Target, a bacterial DUF3368 domain-containing protein: MIIISDTSPLCYLILIDCIDILPQLYGNVIITEAVYQELQAEATPEIVKKWIKNPPNWLIIETINDLSDTELDKLDQGEKEAIILAEEIKADLVILDDKIARNIANKRGLKIIGLLGILGNAAQNNLIDLSTKITELQQTSFFISPKLLNLVRKKFNLE

Starting antibody Fv: VH: QITLKESGPTLVKPTQTLTLTCTFSGFSLDDDFIEVSWIRQPPGKALEWLASINSPGDTYNNPSLKSRLTVTKDTSKNQVVLTMTNMDPVDTATYYCAREVALEPGIVDADIWGQGTLVTVSS VL: DIQMTQSPSSLSTSVGDRVTITCRASQDIYHALAWYQQKPGKAPKLLIYAADNLESGVASRFSGSGSGTDFTFTISSLQPEDVATYFCQQNYDEEQTFGQGTKLEIK

Co-folded model of the target and the binder:
């Protein structure tokens, strides 16, 4: 399974101490050079920067050959590179949360998943307690409205 | 291309039951984190949320109207149906259906609206 | 339910002027607020989502700001085509609520 990730889903999974669900669900996860650099940026949380200093073997860093796609210019570089790479290598799944990035990816026939979907799948595979991880996520900068939280709870049978 | 279109009667008599159908294309109600909402607007007045239905099939009604409202879906036809009982002249309004999706992580907003249908309640 | 108090209810100003419209929520809704434009006989059009994010295809003269309970919508330089009614909406919980609207006119 070929899966590519943007920056912010990885940051949040590291912050809530469940980044290891990614290899358990998907095996190897691919990031681009731009995403790799964003994980090391000065503004990036220290725990994330410490984690990426010794990247695990399942995290694959790839470069892309062509950045000439003008439809993608309105995206962050990490999002742009993730979509370009996903098309180049025919990825099975792209991890994206940004609305504009998700809409472009979907229009191009790419399959996408967001952070909450990943956590839901991990819970269905008995890898995490979803309620506990959502509580931890709510203590980060990640916002979940009560409306969306109810949708997630119902979809994954947490009531 | 995502579209929603409201259909049903444009004139009803007081005490009758109104049935409106929202037919949509370009998305499925089975898609992740999708809702369809019914919202009305009396002439010259504010928008009022009526009811919503989500992918799992949960329904939510405006508490001030909840005994009068029923929302159902037919996912195979890409339709959502609003039923509103005991219509009164004060229910004269333009009725909209709208798609609600996650536009920002953690929030769901109505990004695409139908054109609306005016329903007049008069004898 | 969460009440949205929008002001002013109407505003008449000149082309090129800066327009400011406010919404106040009766409780903390974080950034779960949207702004809509509605022209006569038309459905509402989403302009701003999550308090300050500009919807795709919307002119850059429109902006939003605020969080918590106090929110502001701004048109930096009013254009003739901006004559419309503007609404805020909270989408924090299942019971959606809208501001009363601001009717914007050119004097």
């Amino acid at each position: 399974m070929i899966i590519i990730s943007d920056t912010s889903p990885l940051c949040y999974l590291i912050l809530i101490d469940c980044i290891d669900i990614l290899p358990q669900l998907y095996g190897n996860v691919i990031i681009t050079e731009a995403v790799y650099q964003e994980l090391q940026a000065e503004a990036t949380p220290e725990i994330v920067k410490k984690w990426i200093k010794n990247p695990p073997n399942w995290l694959i860093i790839e470069t892309i050959n062509d950045l000439s796609d003008t439809e993608l210019d309105k995206l962050d570089q990490g999002e742009k590179e993730a979509i370009i790479l996903a098309e180049e290598i025919k990825a099975d799944l792209v991890i994206l949360d940004d609305k504009i990035a998700r809409n472009i990816a979907n229009k191009r026939g790419l399959k996408i998943i967001g952070l909450l979907g990943i956590l839901g799948n991990a819970a269905q595979n008995n890898l995490i307690d979803l309620s506990t991880k959502i509580t931890e996520l709510q203590q980060t900068s990640f916002f979940i409205s009560p409306k969306l939280l109810n949708l997630v709870r119902k979809k994954f049978n947490l009531e | 291309q995502i579209t929603l279109k409201e259909s049903g009667p444009t004139l009803v008599k007081p005490t009758q039951t109104l049935t409106l159908t929202c037919t949509f294309s370009g998305f499925s109600l089975d898609d992740d984190f999708i809702e369809v909402s019914w919202i009305r607007q009396p002439p010259g007045k504010a928008l009022e949320w009526l009811a919503s239905i989500n992918s799992p099939g949960d329904t939510y009604n405006n508490p001030s109207l909840k005994s009068r409202l029923t929302v159902t879906k037919d996912t195979s036809k890409n339709q959502v149906v609003l039923t509103m009982t005991n219509m009164d002249p004060v229910d004269t309004a333009t009725y909209y259906c709208a798609r609600e999706v996650a536009l920002e992580p953690g929030i769901v907003d109505a990004d695409i609206w139908g054109q609306g249908t005016l329903v007049t309640v008069s004898s | 339910d969460i009440q949205m108090t929008q002001s002013p209810s109407s505003l008449s100003t000149s082309v090129g002027d800066r327009v400011t419209i406010t919404c106040r929520a009766s409780q903390d809704i974080y950034h779960a607020l949207a702004w809509y434009q509605q022209k006569p006989g038309k459905a509402p059009k989403l302009l701003i989502y999550a308090a300050d994010n500009l919807e795709s295809g919307v002119a850059s003269r429109f902006s939003g700001s605020g969080s918590g309970t106090d929110f502001t919508f701004t048109i930096s330089s009013l254009q003739p085509e901006d004559v419309a009614t503007y609404f805020c909406q909270q989408n924090y919980d299942e019971e959606q609520t809208f501001g009363q609207g601001t009717k914007l006119e050119i004097k």

The site was largely helical. Target L116, L148, L151 and V152 formed a hydrophobic patch, with F143 on a nearby loop and basic residues, including K99, R102, K147, K154 and K155, around it. Antibody residues are marked heavy or light, unmarked residues belong to the target, and numbering is sequential along each chain. All structures and outcomes were computed, and none was measured experimentally. Each variant was compared with the best design so far, the baseline.

The first variant, heavy F33L, replaced a CDR-H1 ring that rested on L148 and V152. Once it was adopted, the antibody was predicted to bind far more tightly, and this became the baseline. The leucine lay against L116, L151 and V152, while heavy D32 traded its salt bridge with K155 for one with R102 and reached I113 and the G114 backbone. The smaller side chain probably let the loop settle better.

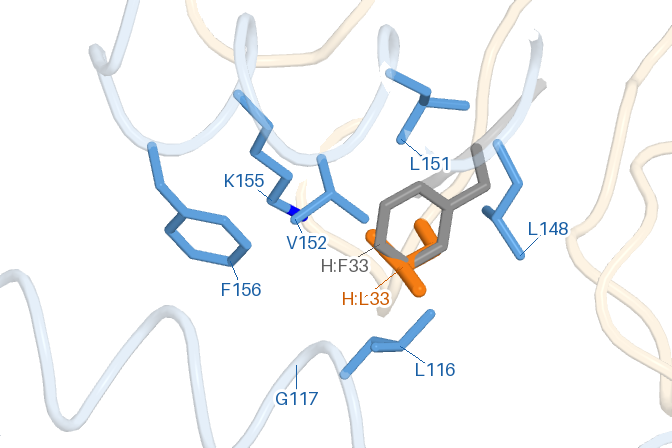
Heavy F33L near target L116, L148, L151 and V152, with the old side chain gray, the new one orange and target residues blue. Throughout, dashed lines are the polar contacts of just the one model drawn; some don't hold up in repeat predictions, and the text doesn't count them.

Heavy L103T changed a CDR-H3 leucine that leaned on K99. The modelled interaction suffered greatly, and the leucine was retained. Threonine still met K99, but heavy D32 lost I113 and G114, suggesting that the cost arose elsewhere in the interface.

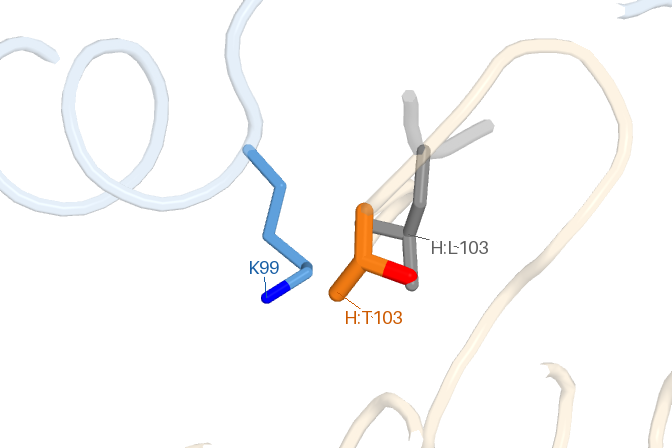
Heavy L103T beside target K99.

Heavy E35L removed a charge lying against L151. The variant was predicted to keep about the affinity of the baseline and was set aside. Leucine also touched L151, now joined by heavy N54, so the carboxylate appeared dispensable.

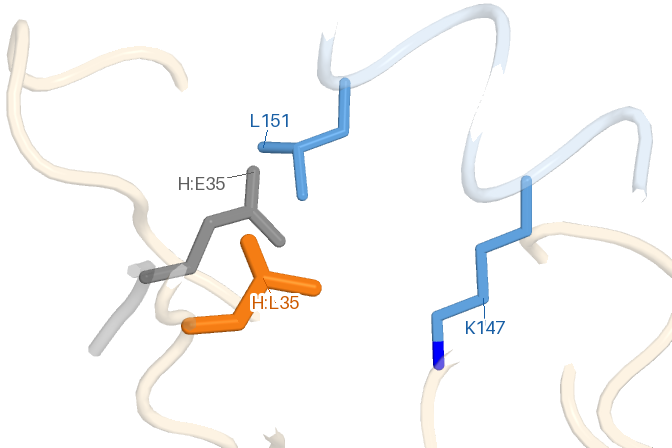
Heavy E35L with target K147 and L151.

Heavy P56V replaced a CDR-H2 proline in contact with K155. Introducing it lowered predicted binding, and the baseline stood. Valine reached both K154 and K155, and salt bridges formed elsewhere, but heavy D32 again lost I113 and G114. The rigid proline may have supported a pose that kept those contacts.

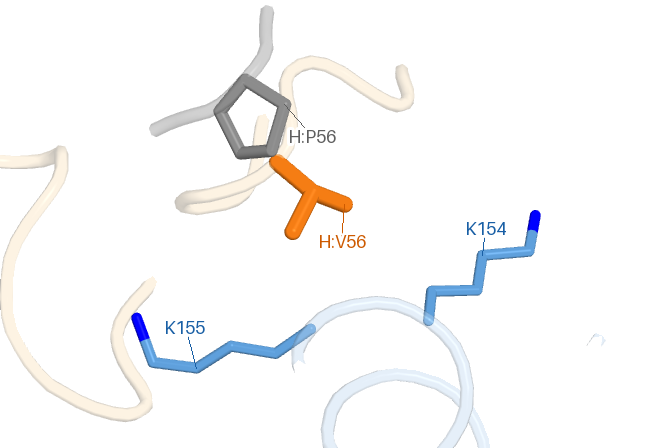
Heavy P56V near target K154 and K155, with the old antibody laid onto the new pose.

Heavy E35L+V108L combined the replacement facing L151 with one at a CDR-H3 valine touching K147 and L148. The computed interaction gained strength over the baseline, and both were carried forward. Each leucine kept its predecessor's partners, while heavy E104 drew away from the like-charged D98. Because heavy E35L alone had been neutral, the gain probably required heavy L108, perhaps through fuller packing, although a joint effect was not excluded.

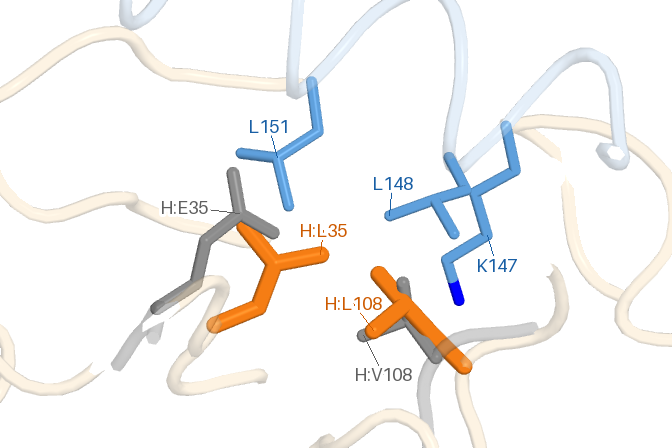
Heavy E35L+V108L with target K147, L148 and L151.

Heavy D32I replaced the aspartate that paired with R102, touched I113 and hydrogen-bonded to the G114 backbone. With it, the antibody was expected to bind far less tightly, and it was discarded. Isoleucine made none of those contacts and only grazed L151, and heavy L33 lost V152. The carboxylate probably anchored CDR-H1 through polar bonds that a hydrocarbon cannot form.

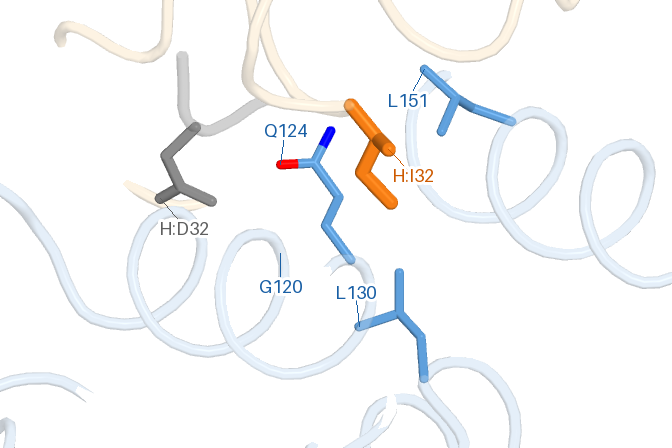
Heavy D32I with target G120, Q124, L130 and L151, the old antibody laid onto the new pose.

Heavy L103T was next made on the baseline containing heavy L35 and L108, where the old residue both touched K99 and shared a backbone hydrogen bond with it. Once it was adopted, the antibody was predicted to bind more tightly, giving a new baseline. Threonine kept the packing without the hydrogen bond, and heavy D111 gained a salt bridge to K99. The reversal from the earlier result suggested that the effect depended on neighboring residues.

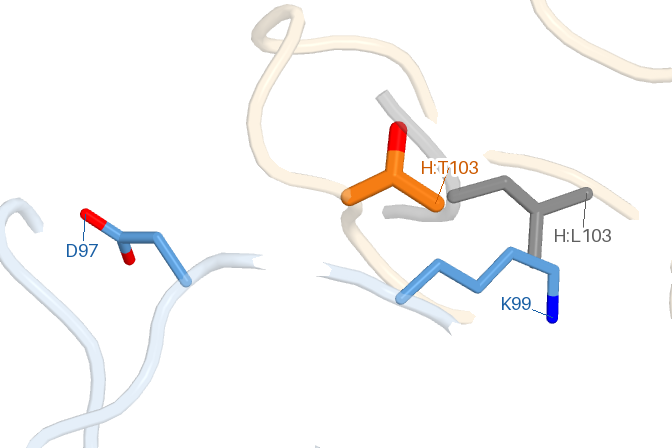
Heavy L103T with target D97 and K99.

Heavy L33F restored the ring where leucine touched L116, L151 and V152. The predicted interaction suffered, so leucine stayed. Phenylalanine kept those partners and added G117, L148, K155 and F156. Wider contact was thus no guarantee of better fit, and the ring may have crowded the patch.

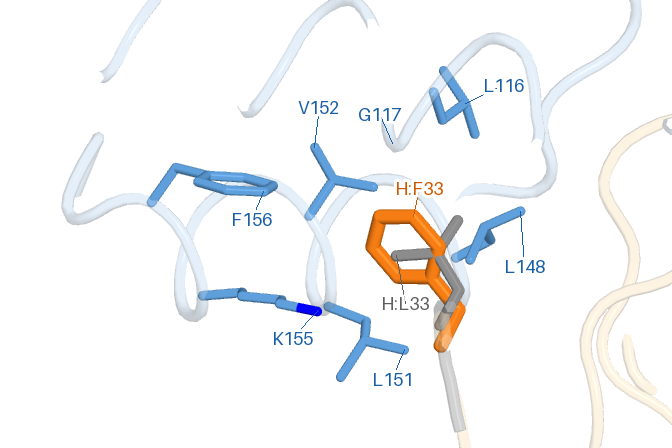
Heavy L33F among target L116, L148, L151, V152 and F156.

Heavy E104D shortened a residue that lay against D97, bonded to it backbone to backbone, and sat near the acidic E79 and D98. The variant was predicted to retain roughly the baseline's affinity and was not kept. Aspartate preserved the D97 contacts and avoided the like charges, implying that their repulsion had cost little.

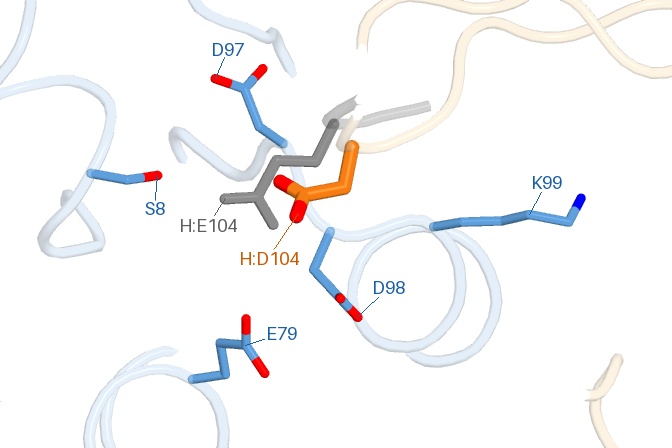
Heavy E104D near target E79, D97 and D98.

Heavy P105N replaced a CDR-H3 proline that only brushed F143. Introducing it raised predicted binding, and it entered the baseline. Asparagine was equally peripheral, so its own contacts did not explain the gain. Heavy E104 acquired a hydrogen bond to the K99 backbone, and heavy D109 took over the K99 salt bridge from heavy D111, possibly because the loop was freer to rearrange.

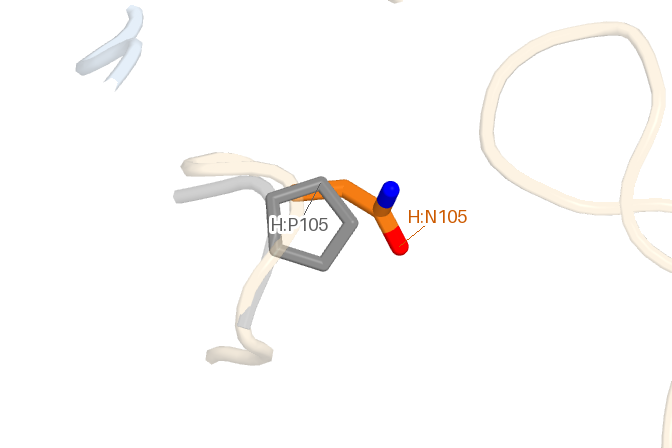
Heavy P105N, with no target residue close enough to be drawn.

Heavy T103E put an acid where threonine rested on K99. The modelled interaction stayed about as strong, and threonine remained. Glutamate lay along K99 without forming a salt bridge, so nearness to an opposite charge apparently was not enough.

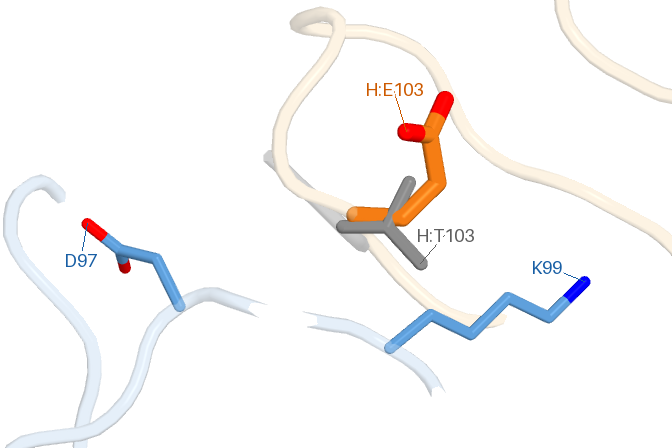
Heavy T103E with target D97 and K99.

Heavy E100T replaced the CDR-H3 glutamate that formed a salt bridge with K147. With it, the antibody was expected to bind far less tightly, and it was dropped. Threonine found no stable partner, and contacts with N150, L151 and V152 were lost elsewhere. The ion pair probably helped hold the antibody against this helix.

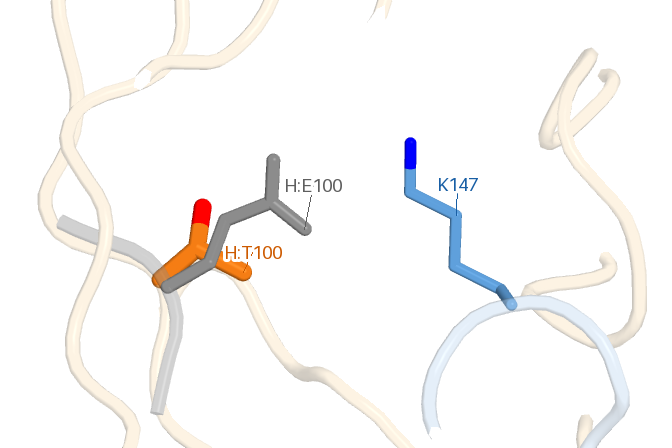
Heavy E100T with target K147.

Heavy D58R reversed the charge of a CDR-H2 residue touching K154. Once it was in place, the antibody was predicted to bind much as before, and the baseline was unchanged. Arginine kept the K154 contact and paired with E159, but this presumably exposed salt bridge seemed to add little.

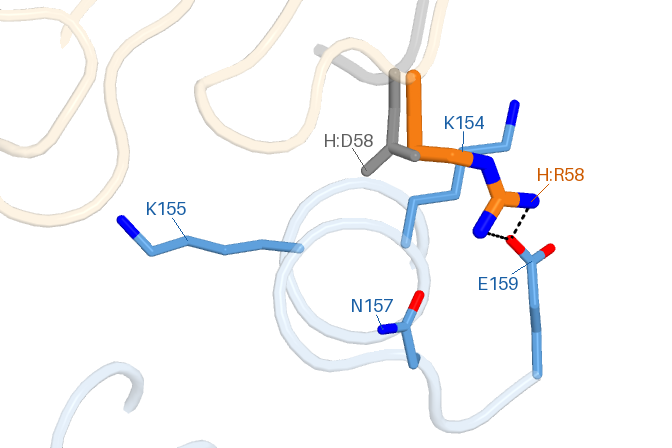
Heavy D58R near target K154, K155 and E159.

Heavy D109V removed the CDR-H3 carboxylate then paired with K99. The predicted interaction benefited, and the variant became the baseline. The new valine and heavy V101 both lay against K99, heavy R99 hydrogen-bonded to N103, and the heavy G26 backbone bonded to N106. Packing around the lysine's aliphatic stem, together with these bonds, probably outweighed the lost ion pair.

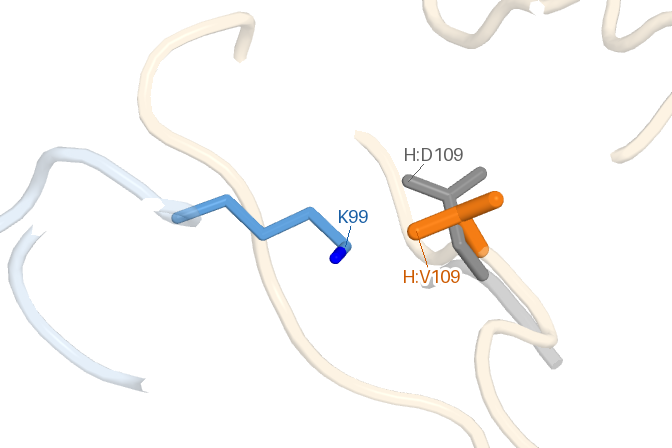
Heavy D109V beside target K99.

Heavy Y60F took the hydroxyl from a CDR-H2 ring resting on K154. The variant was predicted to keep about the same affinity and was not carried forward. Phenylalanine touched L151 as well as K154, while heavy L33 lost L151, perhaps an even exchange.

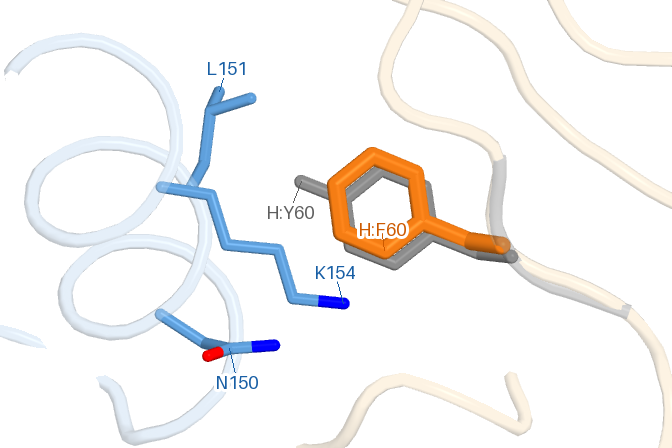
Heavy Y60F with target N150, L151 and K154.

Light Y30V+Y49F changed a CDR-L1 tyrosine touching F143 and a framework tyrosine touching K99. Introducing the pair left predicted binding essentially intact, and the baseline stood. Both new residues kept the same partners, suggesting that neither hydroxyl was essential.

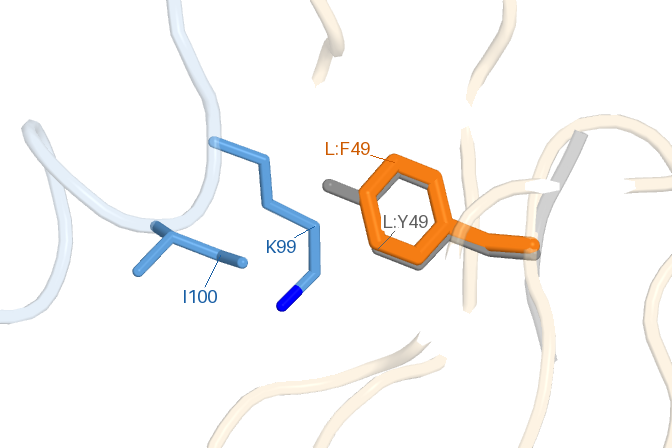
Light Y49F with target K99 and I100.

The best design overall carried heavy F33L+E35L+L103T+P105N+V108L+D109V. Its interface was modelled with confidence, and it was predicted to bind far more tightly than the starting antibody.

Final antibody Fv: VH: QITLKESGPTLVKPTQTLTLTCTFSGFSLDDDLILVSWIRQPPGKALEWLASINSPGDTYNNPSLKSRLTVTKDTSKNQVVLTMTNMDPVDTATYYCAREVATENGILVADIWGQGTLVTVSS VL: DIQMTQSPSSLSTSVGDRVTITCRASQDIYHALAWYQQKPGKAPKLLIYAADNLESGVASRFSGSGSGTDFTFTISSLQPEDVATYFCQQNYDEEQTFGQGTKLEIK

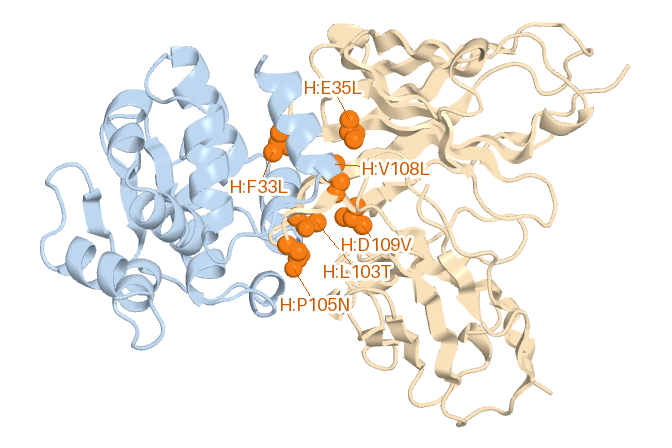
The final complex, with the target pale blue, the antibody pale orange and side chains that differ from the start as orange spheres.

For this target, the predictions favored aliphatic packing flanked by acidic anchors. Leucine was preferred to phenylalanine at heavy 33, and leucines at heavy 35 and 108 together suited the surface around L148 and L151. Heavy D32, facing R102 and the G114 backbone, and heavy E100, facing K147, served as the anchors. Near K99, the models preferred valine at heavy 109, asparagine at heavy 105 and threonine at heavy 103, the last only after heavy L35 and L108 were present, while heavy D111 and light E55 supplied the countercharge. Replacing either anchor with a neutral residue, or heavy P56 with valine, was disfavored, and new charges at heavy 58 or 103 brought no predicted gain.